Tuning a nanobody against a DsrE-like protein

The starting design is a 113-residue nanobody modeled against a DsrE-like protein, which it meets with all three CDR loops and part of its framework. All effects on binding described here are estimated from computed structures, and none has been tested experimentally.

Target: MKLLIRLHTPTEMASYEGCALALTLATFGHEVQLYLDAPVFGFLMQPNSRLQGMIQALELYDMPPAWLPDDVFSGWIAGMLPTDLATQLVLIPEEVNLQVFEQILTF

Starting nanobody: DVQLQASGGGSVQAGGSLRLSCVASQNVSTIPQMGWYRQVPGSQRERVALINRDTIYYAGSVEGRFTISRDNAKNSIYLQMNNLKPEDSAVYYCRAYDYGIYWGQGTQVTVSS

Predicted structure:
């Protein structure tokens, strides 16, 4: 199953729950793409947040980098992050067809 | 799907150089992320060098000694490894992200004292 998990709610619990589900689904062999929307950027920038910890771990679980919105602000945010985070993020490719996802879950 | 074929590994003495090559089955200019990872048996894979869109990242342990590059005409990325140290010994893997994660076959690098 190919799933998109969008993190949108500006609470640490919602971001953590979304990431935990993404990891669980990937462990069961599903193709999972994370998308971090602008409301969660505060947690992405917060040192030692649960969100930072999960994003840093994506490579360990052989998961794709998380998407950020393809805009100037998201580019600035990514440029300010340490290497271990910045390497786990990519601005969403402009050619992406969201219809390929069987489910889209928002947290 | 992206198919990756890595080559160029081998044995060298400390201080030596090697150049790894990774040929992709599609145009590397369109692949959002490509890079080199390495693994010593019993350890997790370590990111060595990564091209993330237009930005290049290196592991601290290799910065200044290794150079990643992209040749769009040959659909390849390279890792030039200079001043090699015994701790650089590992199996090196090419990795791409393009709608999914794709790995090449490993190529062994062995650096003797």
């Amino acid at each position: 199953m190919k799933l998109l998990i969008r993190l949108h709610t500006p609470t640490e619990m919602a971001s953590y729950e979304g990431c935990a589900l993404a990891l669980t689904l990937a462990t069961f062999g599903h193709e999972v793409q994370l998308y971090l929307d602008a409301p969660v950027f505060g947690f992405l920038m917060q040192p030692n947040s649960r969100l930072q910890g999960m994003i840093q771990a994506l490579e360990l679980y052989d998961m794709p980098p998380a998407w950020l919105p393809d805009d100037v602000f998201s580019g600035w945010i990514a440029g300010m992050l340490p290497t271990d985070l910045a390497t786990q993020l990519v601005l969403i490719p402009e050619e992406v067809n969201l219809q390929v996802f069987e489910q889209i879950l928002t947290f | 799907d992206v198919q990756l074929q890595a080559s160029g590994g081998g044995s060298v003495q400390a201080g030596g150089s090697l150049r790894l090559s990774c040929v992709a089955s599609q145009n590397v200019s369109t692949i959002p992320q490509m890079g080199w990872y390495r693994q010593v048996p019993g350890s997790q894979r370590e990111r060595v060098a990564l091209i993330n869109r237009d930005t290049i990242y290196y592991a601290g342990s290799v910065e200044g000694r290794f150079t990643i590059s992209r040749d769009n005409a040959k659909n390849s990325i390279y890792l030039q490894m200079n001043n090699l140290k015994p701790e650089d010994s590992a199996v090196y893997y090419c990795r791409a992200y393009d709608y999914g994660i794709y790995w090449g076959q490993g190529t062994q690098v062995t650096v003797s004292s």

Numbering runs sequentially along each chain, without an antibody scheme. CDR2 lies along the target's helix and strand from T83 to L91, while CDR3 reaches the target's M63 to W67, E95 and V96. Q33 in CDR1 touches the target's P65 and T87, and framework residues Y37 and R47 meet the target's E59. Each variant is built on the best design so far and compared with it. Mutated positions always belong to the nanobody.

The first variant changes Y to D at position 99 in CDR3, where the tyrosine packs on the target's V96 and hydrogen bonds to the backbone of its E95 and V96. Predicted affinity decreases sharply, and no reliable binding pose emerges. A short, charged aspartate is probably a poor substitute for a ring against valine.

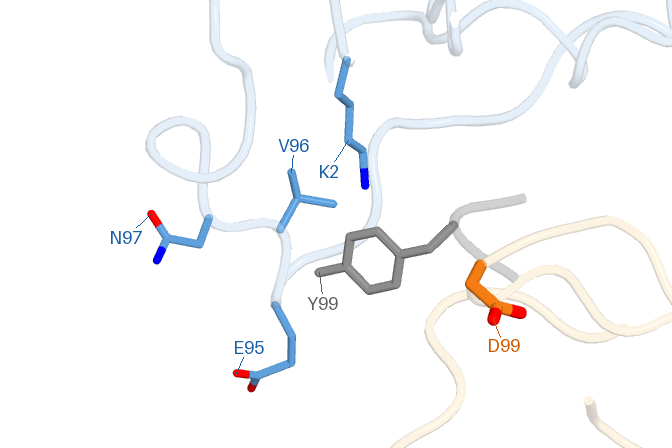
Y to D at position 99 near target E95 and V96, with the old side chain gray, the new one orange and target residues blue. Throughout, dashed lines are the polar contacts of just the one model drawn; the description keeps to bonds found in a majority of the models.

Next come R to K at position 53 in CDR2 and R to L at position 95 in CDR3. R53 lies against the target's V90 and L91, while R95 only grazes its E59 and M63. The pair brings a large decrease in predicted affinity. The model cannot place this variant with confidence, and either mutation could be responsible.

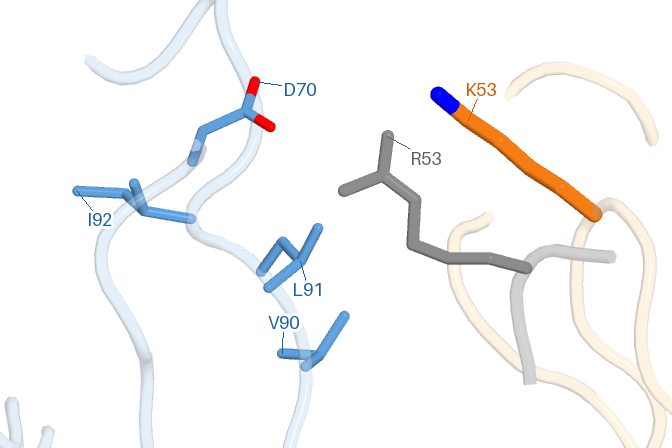
R to K at position 53, overlaid on the earlier pose, near target V90 and L91.

Changing Y to F at position 57 in CDR2 removes the hydroxyl from a ring resting on the target's T83, A86 and T87. Predicted affinity increases, and this becomes the best design so far. F57 keeps the same partners. Elsewhere, Y99 gains packing on the target's W67 and R53 loses packing on its L91. A less polar ring may suit the helix's methyl groups, though the contacts do not clearly explain the gain.

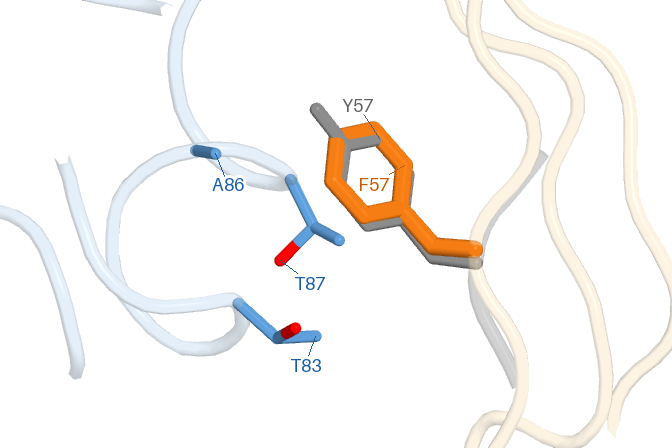
Y to F at position 57 beside target T83, A86 and T87.

The next variant combines P to I at position 32 in CDR1 with Y to R at position 97 in CDR3. P32 hardly reaches the target's V90. Y97 packs on the target's P64 and P65 and hydrogen bonds to its Q33 and W67. Predicted affinity increases, so both mutations carry forward.

The pose shifts, and I32 now packs on the target's P65 and V90. R97 forms a salt bridge with the target's E59 and hydrogen bonds to its Q88 and the backbone of its M63 and T87. Framework Y37 loses contact with that glutamate, R95 gains a salt bridge to it, and Y99 moves against the target's K2 and E31. Better charge pairing and added hydrophobic packing are both plausible contributors.

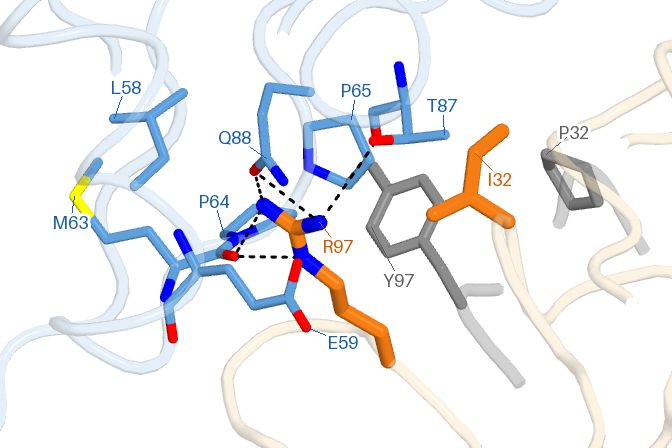
Y to R at position 97 and P to I at position 32, with target E59, M63, P65 and Q88.

I to L at position 32 is then paired with R to H at position 95, altering the packing on the target's P65 and V90 and the salt bridge to its E59. Predicted affinity decreases steeply, leaving no dependable pose. Histidine is shorter and mostly uncharged, and leucine branches differently from isoleucine, but this variant cannot separate the two effects.

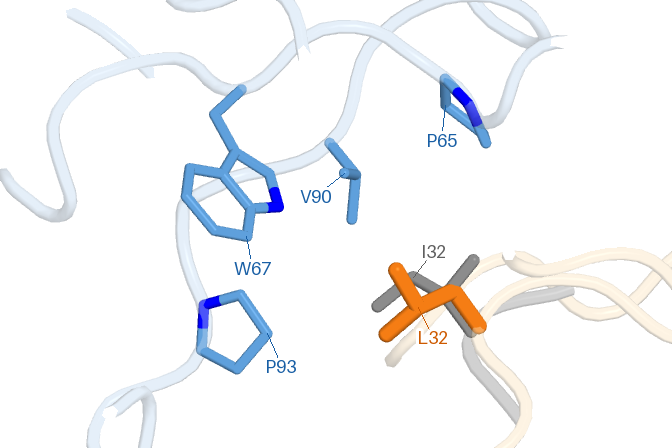
I to L at position 32, overlaid on the earlier pose, near target P65 and V90.

Another variant makes R to N at position 53 and Y to I at position 99. R53 packs on the target's V90 and hydrogen bonds to the backbone of its L91 and I92. Y99 covers the target's K2, E31, V32, Q33 and P64. The result is a large decrease in predicted affinity, with the pose uncertain. Both replacements are smaller and may leave these surfaces poorly covered.

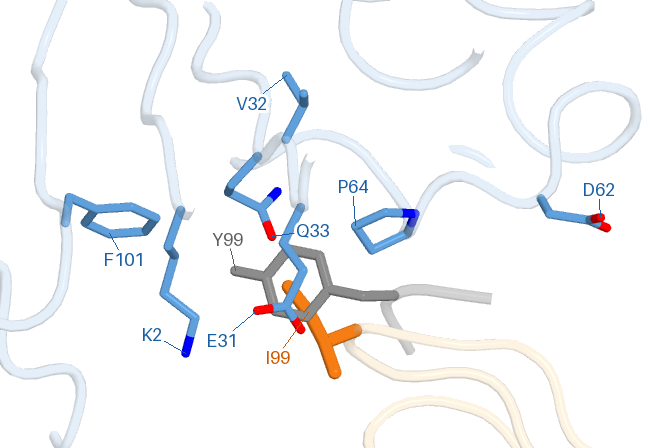
Y to I at position 99 among target K2, E31, V32, Q33 and P64.

R to K at position 53 now appears alone, changing the side chain that meets the target's V90, L91 and I92. Predicted affinity is essentially unchanged, and the arginine stays. K53 packs on the target's V90 and P93 without the backbone hydrogen bonds, suggesting that those bonds are dispensable. This also casts suspicion on L95 in the earlier pairing, although that variant had a different parent.

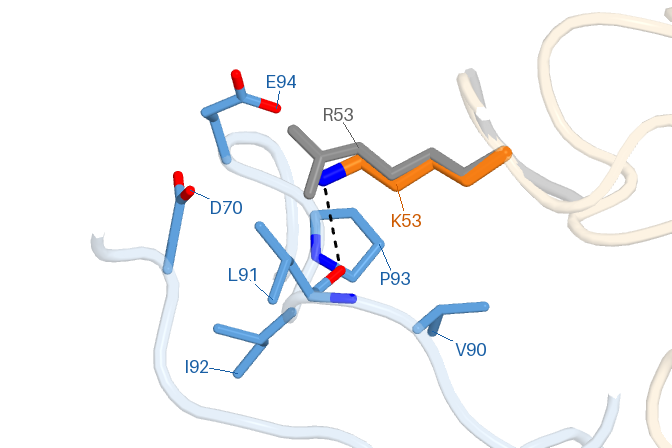
R to K at position 53 beside target V90, L91, I92 and P93.

Two CDR2 mutations follow, N to S at position 52 and F to A at position 57. N52 hydrogen bonds to the backbone of the target's L89, and F57 lies on its A86 and T87. Predicted affinity decreases greatly, and no convincing complex forms in the model. Serine may fall short of the backbone, alanine gives up the ring, and either loss could loosen the loop's hold.

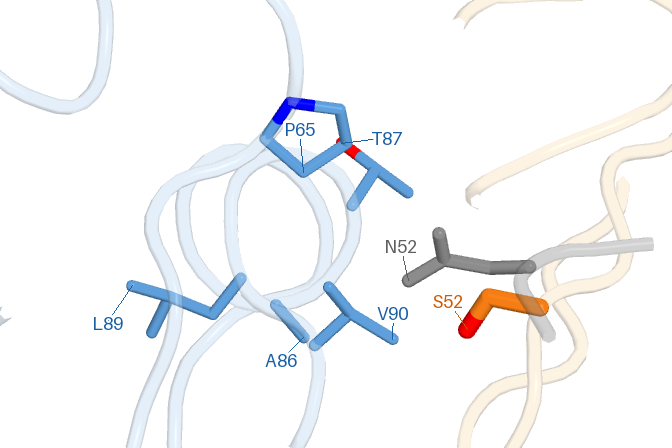
N to S at position 52 near target A86, T87 and L89.

Q to H at position 33 comes together with R to L at position 95. The glutamine hydrogen bonds to the backbone of the target's T87, and the arginine pairs with its E59. Again predicted affinity decreases sharply, without a reliable pose. Leucine cannot form a salt bridge, but the histidine's share of the loss is unknown.

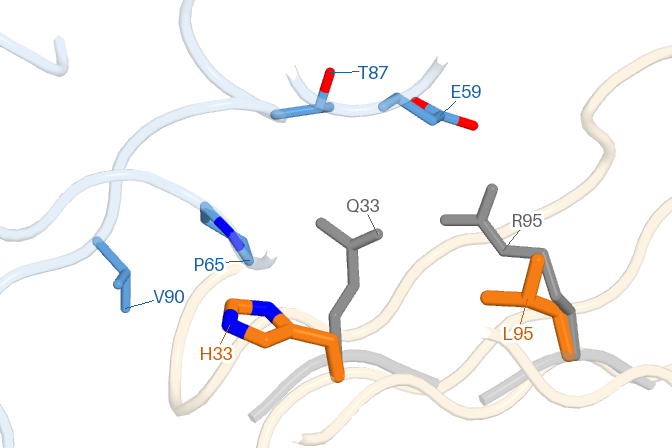
Q to H at position 33 and R to L at position 95, overlaid on the earlier pose, with target E59 and T87.

On its own, R to H at position 95 replaces one of the arginines paired with the target's E59. A large decrease in predicted affinity follows, and the nanobody has no settled placement. This mutation is thus enough to account for the earlier loss alongside L32, which leaves that leucine's effect unresolved.

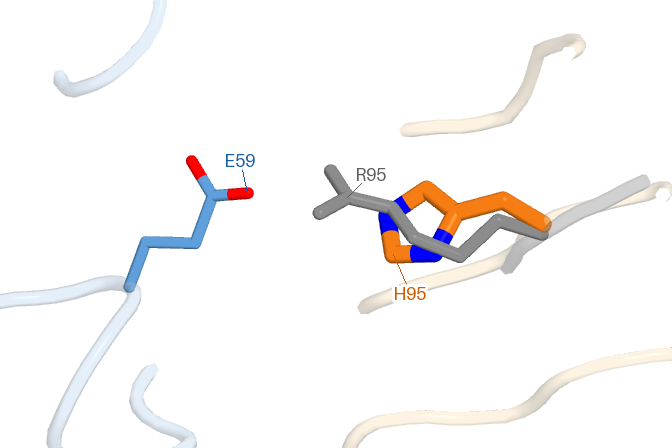
R to H at position 95, overlaid on the earlier pose, near target E59.

The next pair is I to V at position 32 and Y to F at position 99. I32 touches the target's P65 and V90, and Y99 spans its K2, E31, V32, Q33 and P64. Predicted affinity increases, making this the best design so far. Both new residues keep the same partners, so the contacts do not explain the gain. Trimming a methyl or a hydroxyl may ease the fit, but neither can take sole credit.

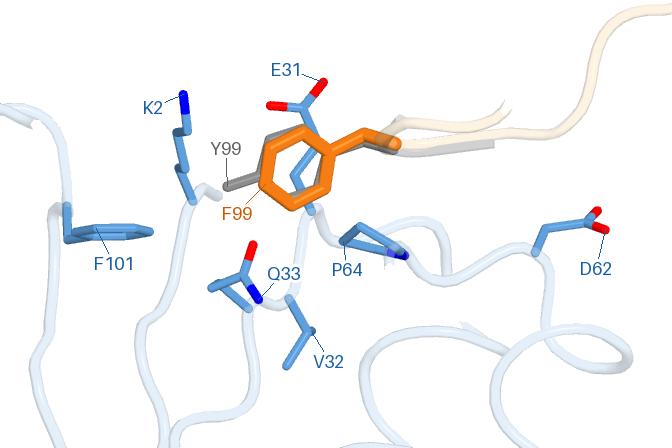
Y to F at position 99 against target K2, E31, V32, Q33 and P64.

F to Y at position 57 and F to G at position 99 alter the rings on the target's T83, A86 and T87 and on its patch around E31 and P64. Predicted affinity decreases heavily, and the model finds no trustworthy pose. Glycine is the likelier cause, since it removes a whole side chain and loosens the loop, whereas earlier designs accommodated Y57.

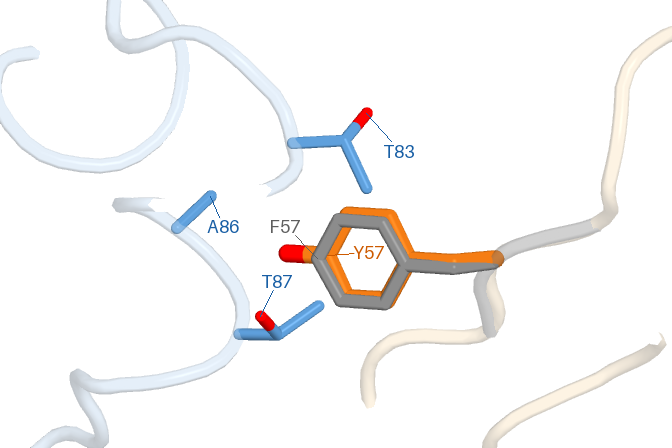
F to Y at position 57, overlaid on the earlier pose, beside target T83, A86 and T87.

Next, R to F at position 53 joins F to Y at position 99. R53 now packs on the target's V90 and P93, and F99 on the patch around its E31. Predicted affinity decreases substantially. F53 keeps both partners, but Y99 loses the target's Q33. The nanobody's V32 also leaves the target's V90, and G100 and I101 lose their contacts with the target's D62. Added bulk at either site may unsettle the neighboring contacts.

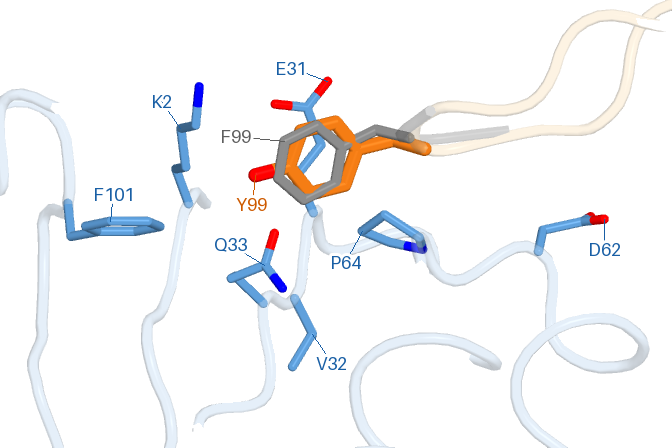
F to Y at position 99 near target K2, E31, Q33, D62 and P64.

R to Y at position 97 and F to Y at position 99 restore the starting CDR3. They replace the arginine linking the target's E59, M63 and Q88 and the ring beside its E31. There is a large decrease in predicted affinity. The pose shifts, with Y97 back on the target's P64 and P65 and Y99 on its W67, I92 and V96. Both CDR3 salt bridges to the target's E59 vanish, and framework R47 takes up that glutamate, apparently without compensating.

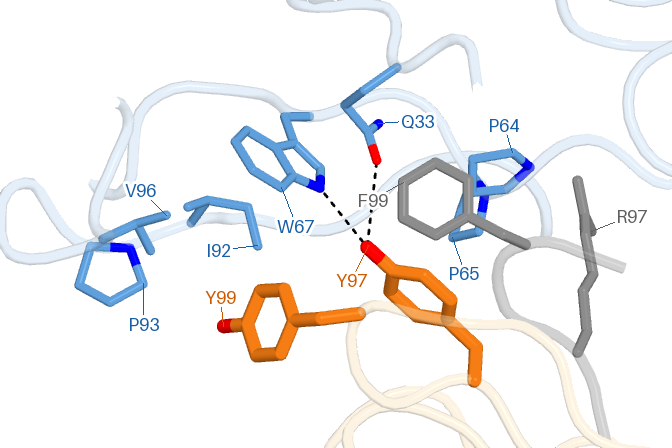
R to Y at position 97 and F to Y at position 99, with target P64, P65, W67, I92 and V96.

R to S at position 95 puts a small polar group in place of the arginine paired with the target's E59. Predicted affinity decreases sharply, and no credible pose remains. Lost reach and charge are a likely reason. However, the variant with L95 fared poorly even before this salt bridge formed, so the arginine may also support the shape of CDR3.

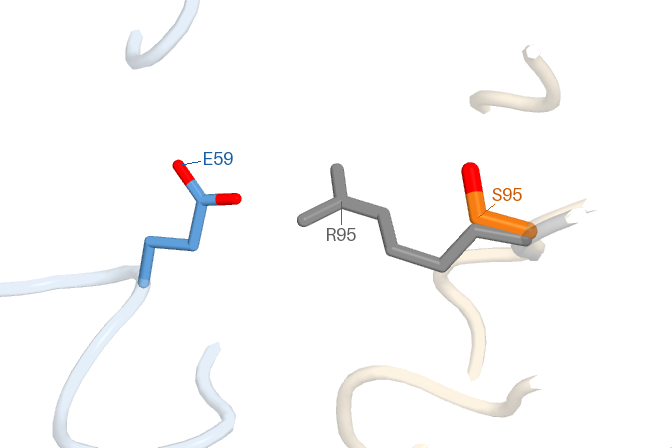
R to S at position 95, overlaid on the earlier pose, near target E59.

R to M at position 53 removes the charge from the side chain lying on the target's V90 and P93. Predicted affinity holds about level, and the arginine is retained. M53 keeps both contacts, and R97 adds packing on the target's P64. As with lysine, a long, flexible chain seems sufficient here.

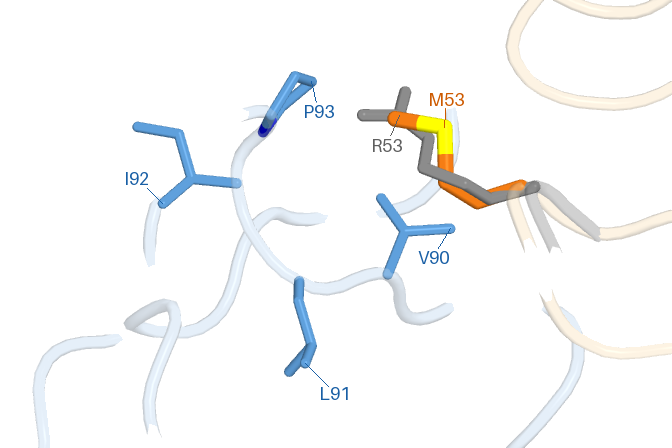
R to M at position 53 beside target V90 and P93.

R to K at position 97 keeps the charge of a residue that pairs with the target's E59, packs on its P65, and hydrogen bonds to its Q88 and M63 backbone. Predicted affinity decreases greatly, with no well-defined pose. Charge alone appears insufficient, probably because lysine's single amino group cannot bridge partners as arginine's broad guanidinium does.

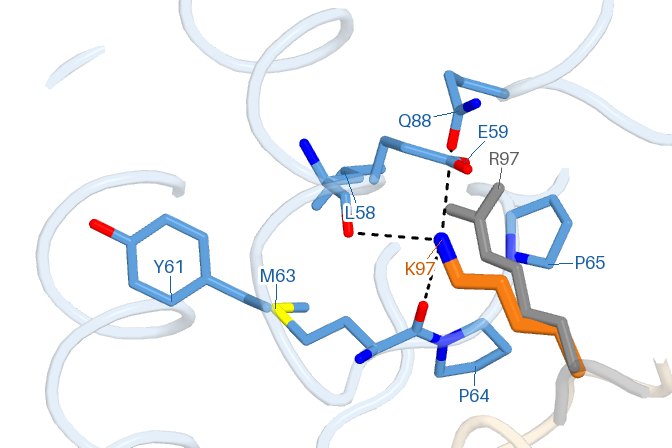
R to K at position 97 among target E59, M63, P65 and Q88.

F to V at position 99 shrinks the side chain covering the target's K2, E31, V32, Q33 and P64. Predicted affinity shows a large decrease. Of those partners, V99 reaches only E31, and G100 loses its backbone hydrogen bond to the target's D62. R53 gains a salt bridge to the target's D70, but this evidently does not offset the ring's lost coverage.

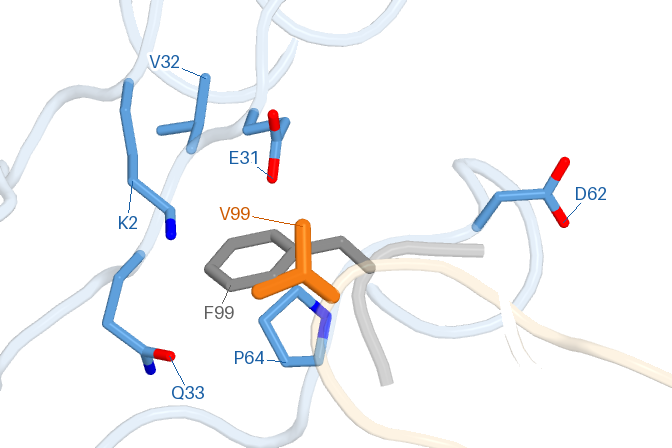
F to V at position 99 near target K2, E31, V32, Q33 and P64.

The best design overall carries P to V at position 32, Y to F at position 57, Y to R at position 97 and Y to F at position 99. Its predicted affinity is far higher than that of the starting design, and its interface is modeled with confidence.

Final nanobody: DVQLQASGGGSVQAGGSLRLSCVASQNVSTIVQMGWYRQVPGSQRERVALINRDTIFYAGSVEGRFTISRDNAKNSIYLQMNNLKPEDSAVYYCRARDFGIYWGQGTQVTVSS

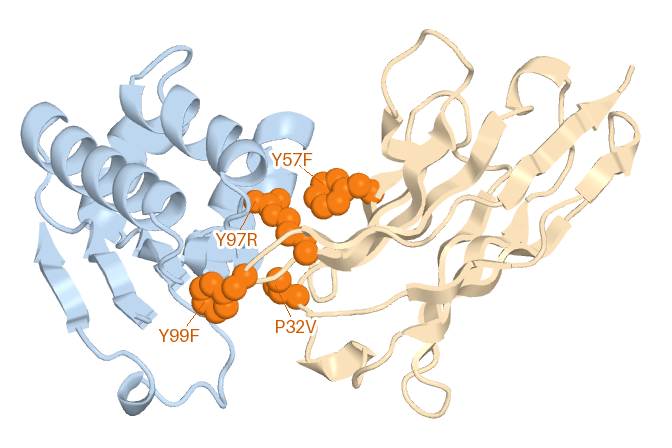
The final complex, with the target pale blue, the nanobody pale orange and side chains that differ from the start as orange spheres.

Against this target, the predictions favor arginines at nanobody positions 95 and 97, both paired with the target's E59. They favor phenylalanine at position 99 over the target's K2, E31 to Q33 and P64, and at position 57 on its T83, A86 and T87. Valine at position 32 fits against the target's P65 and V90, though it was never varied alone. The nanobody's Q33 and N52 bond to the target's backbone and are sensible to keep, with the same caveat. Position 53 is more forgiving, accepting long, flexible arginine, lysine or methionine. The predictions argue against replacing either CDR3 arginine, even with lysine at position 97, and against small or nonaromatic side chains at position 99.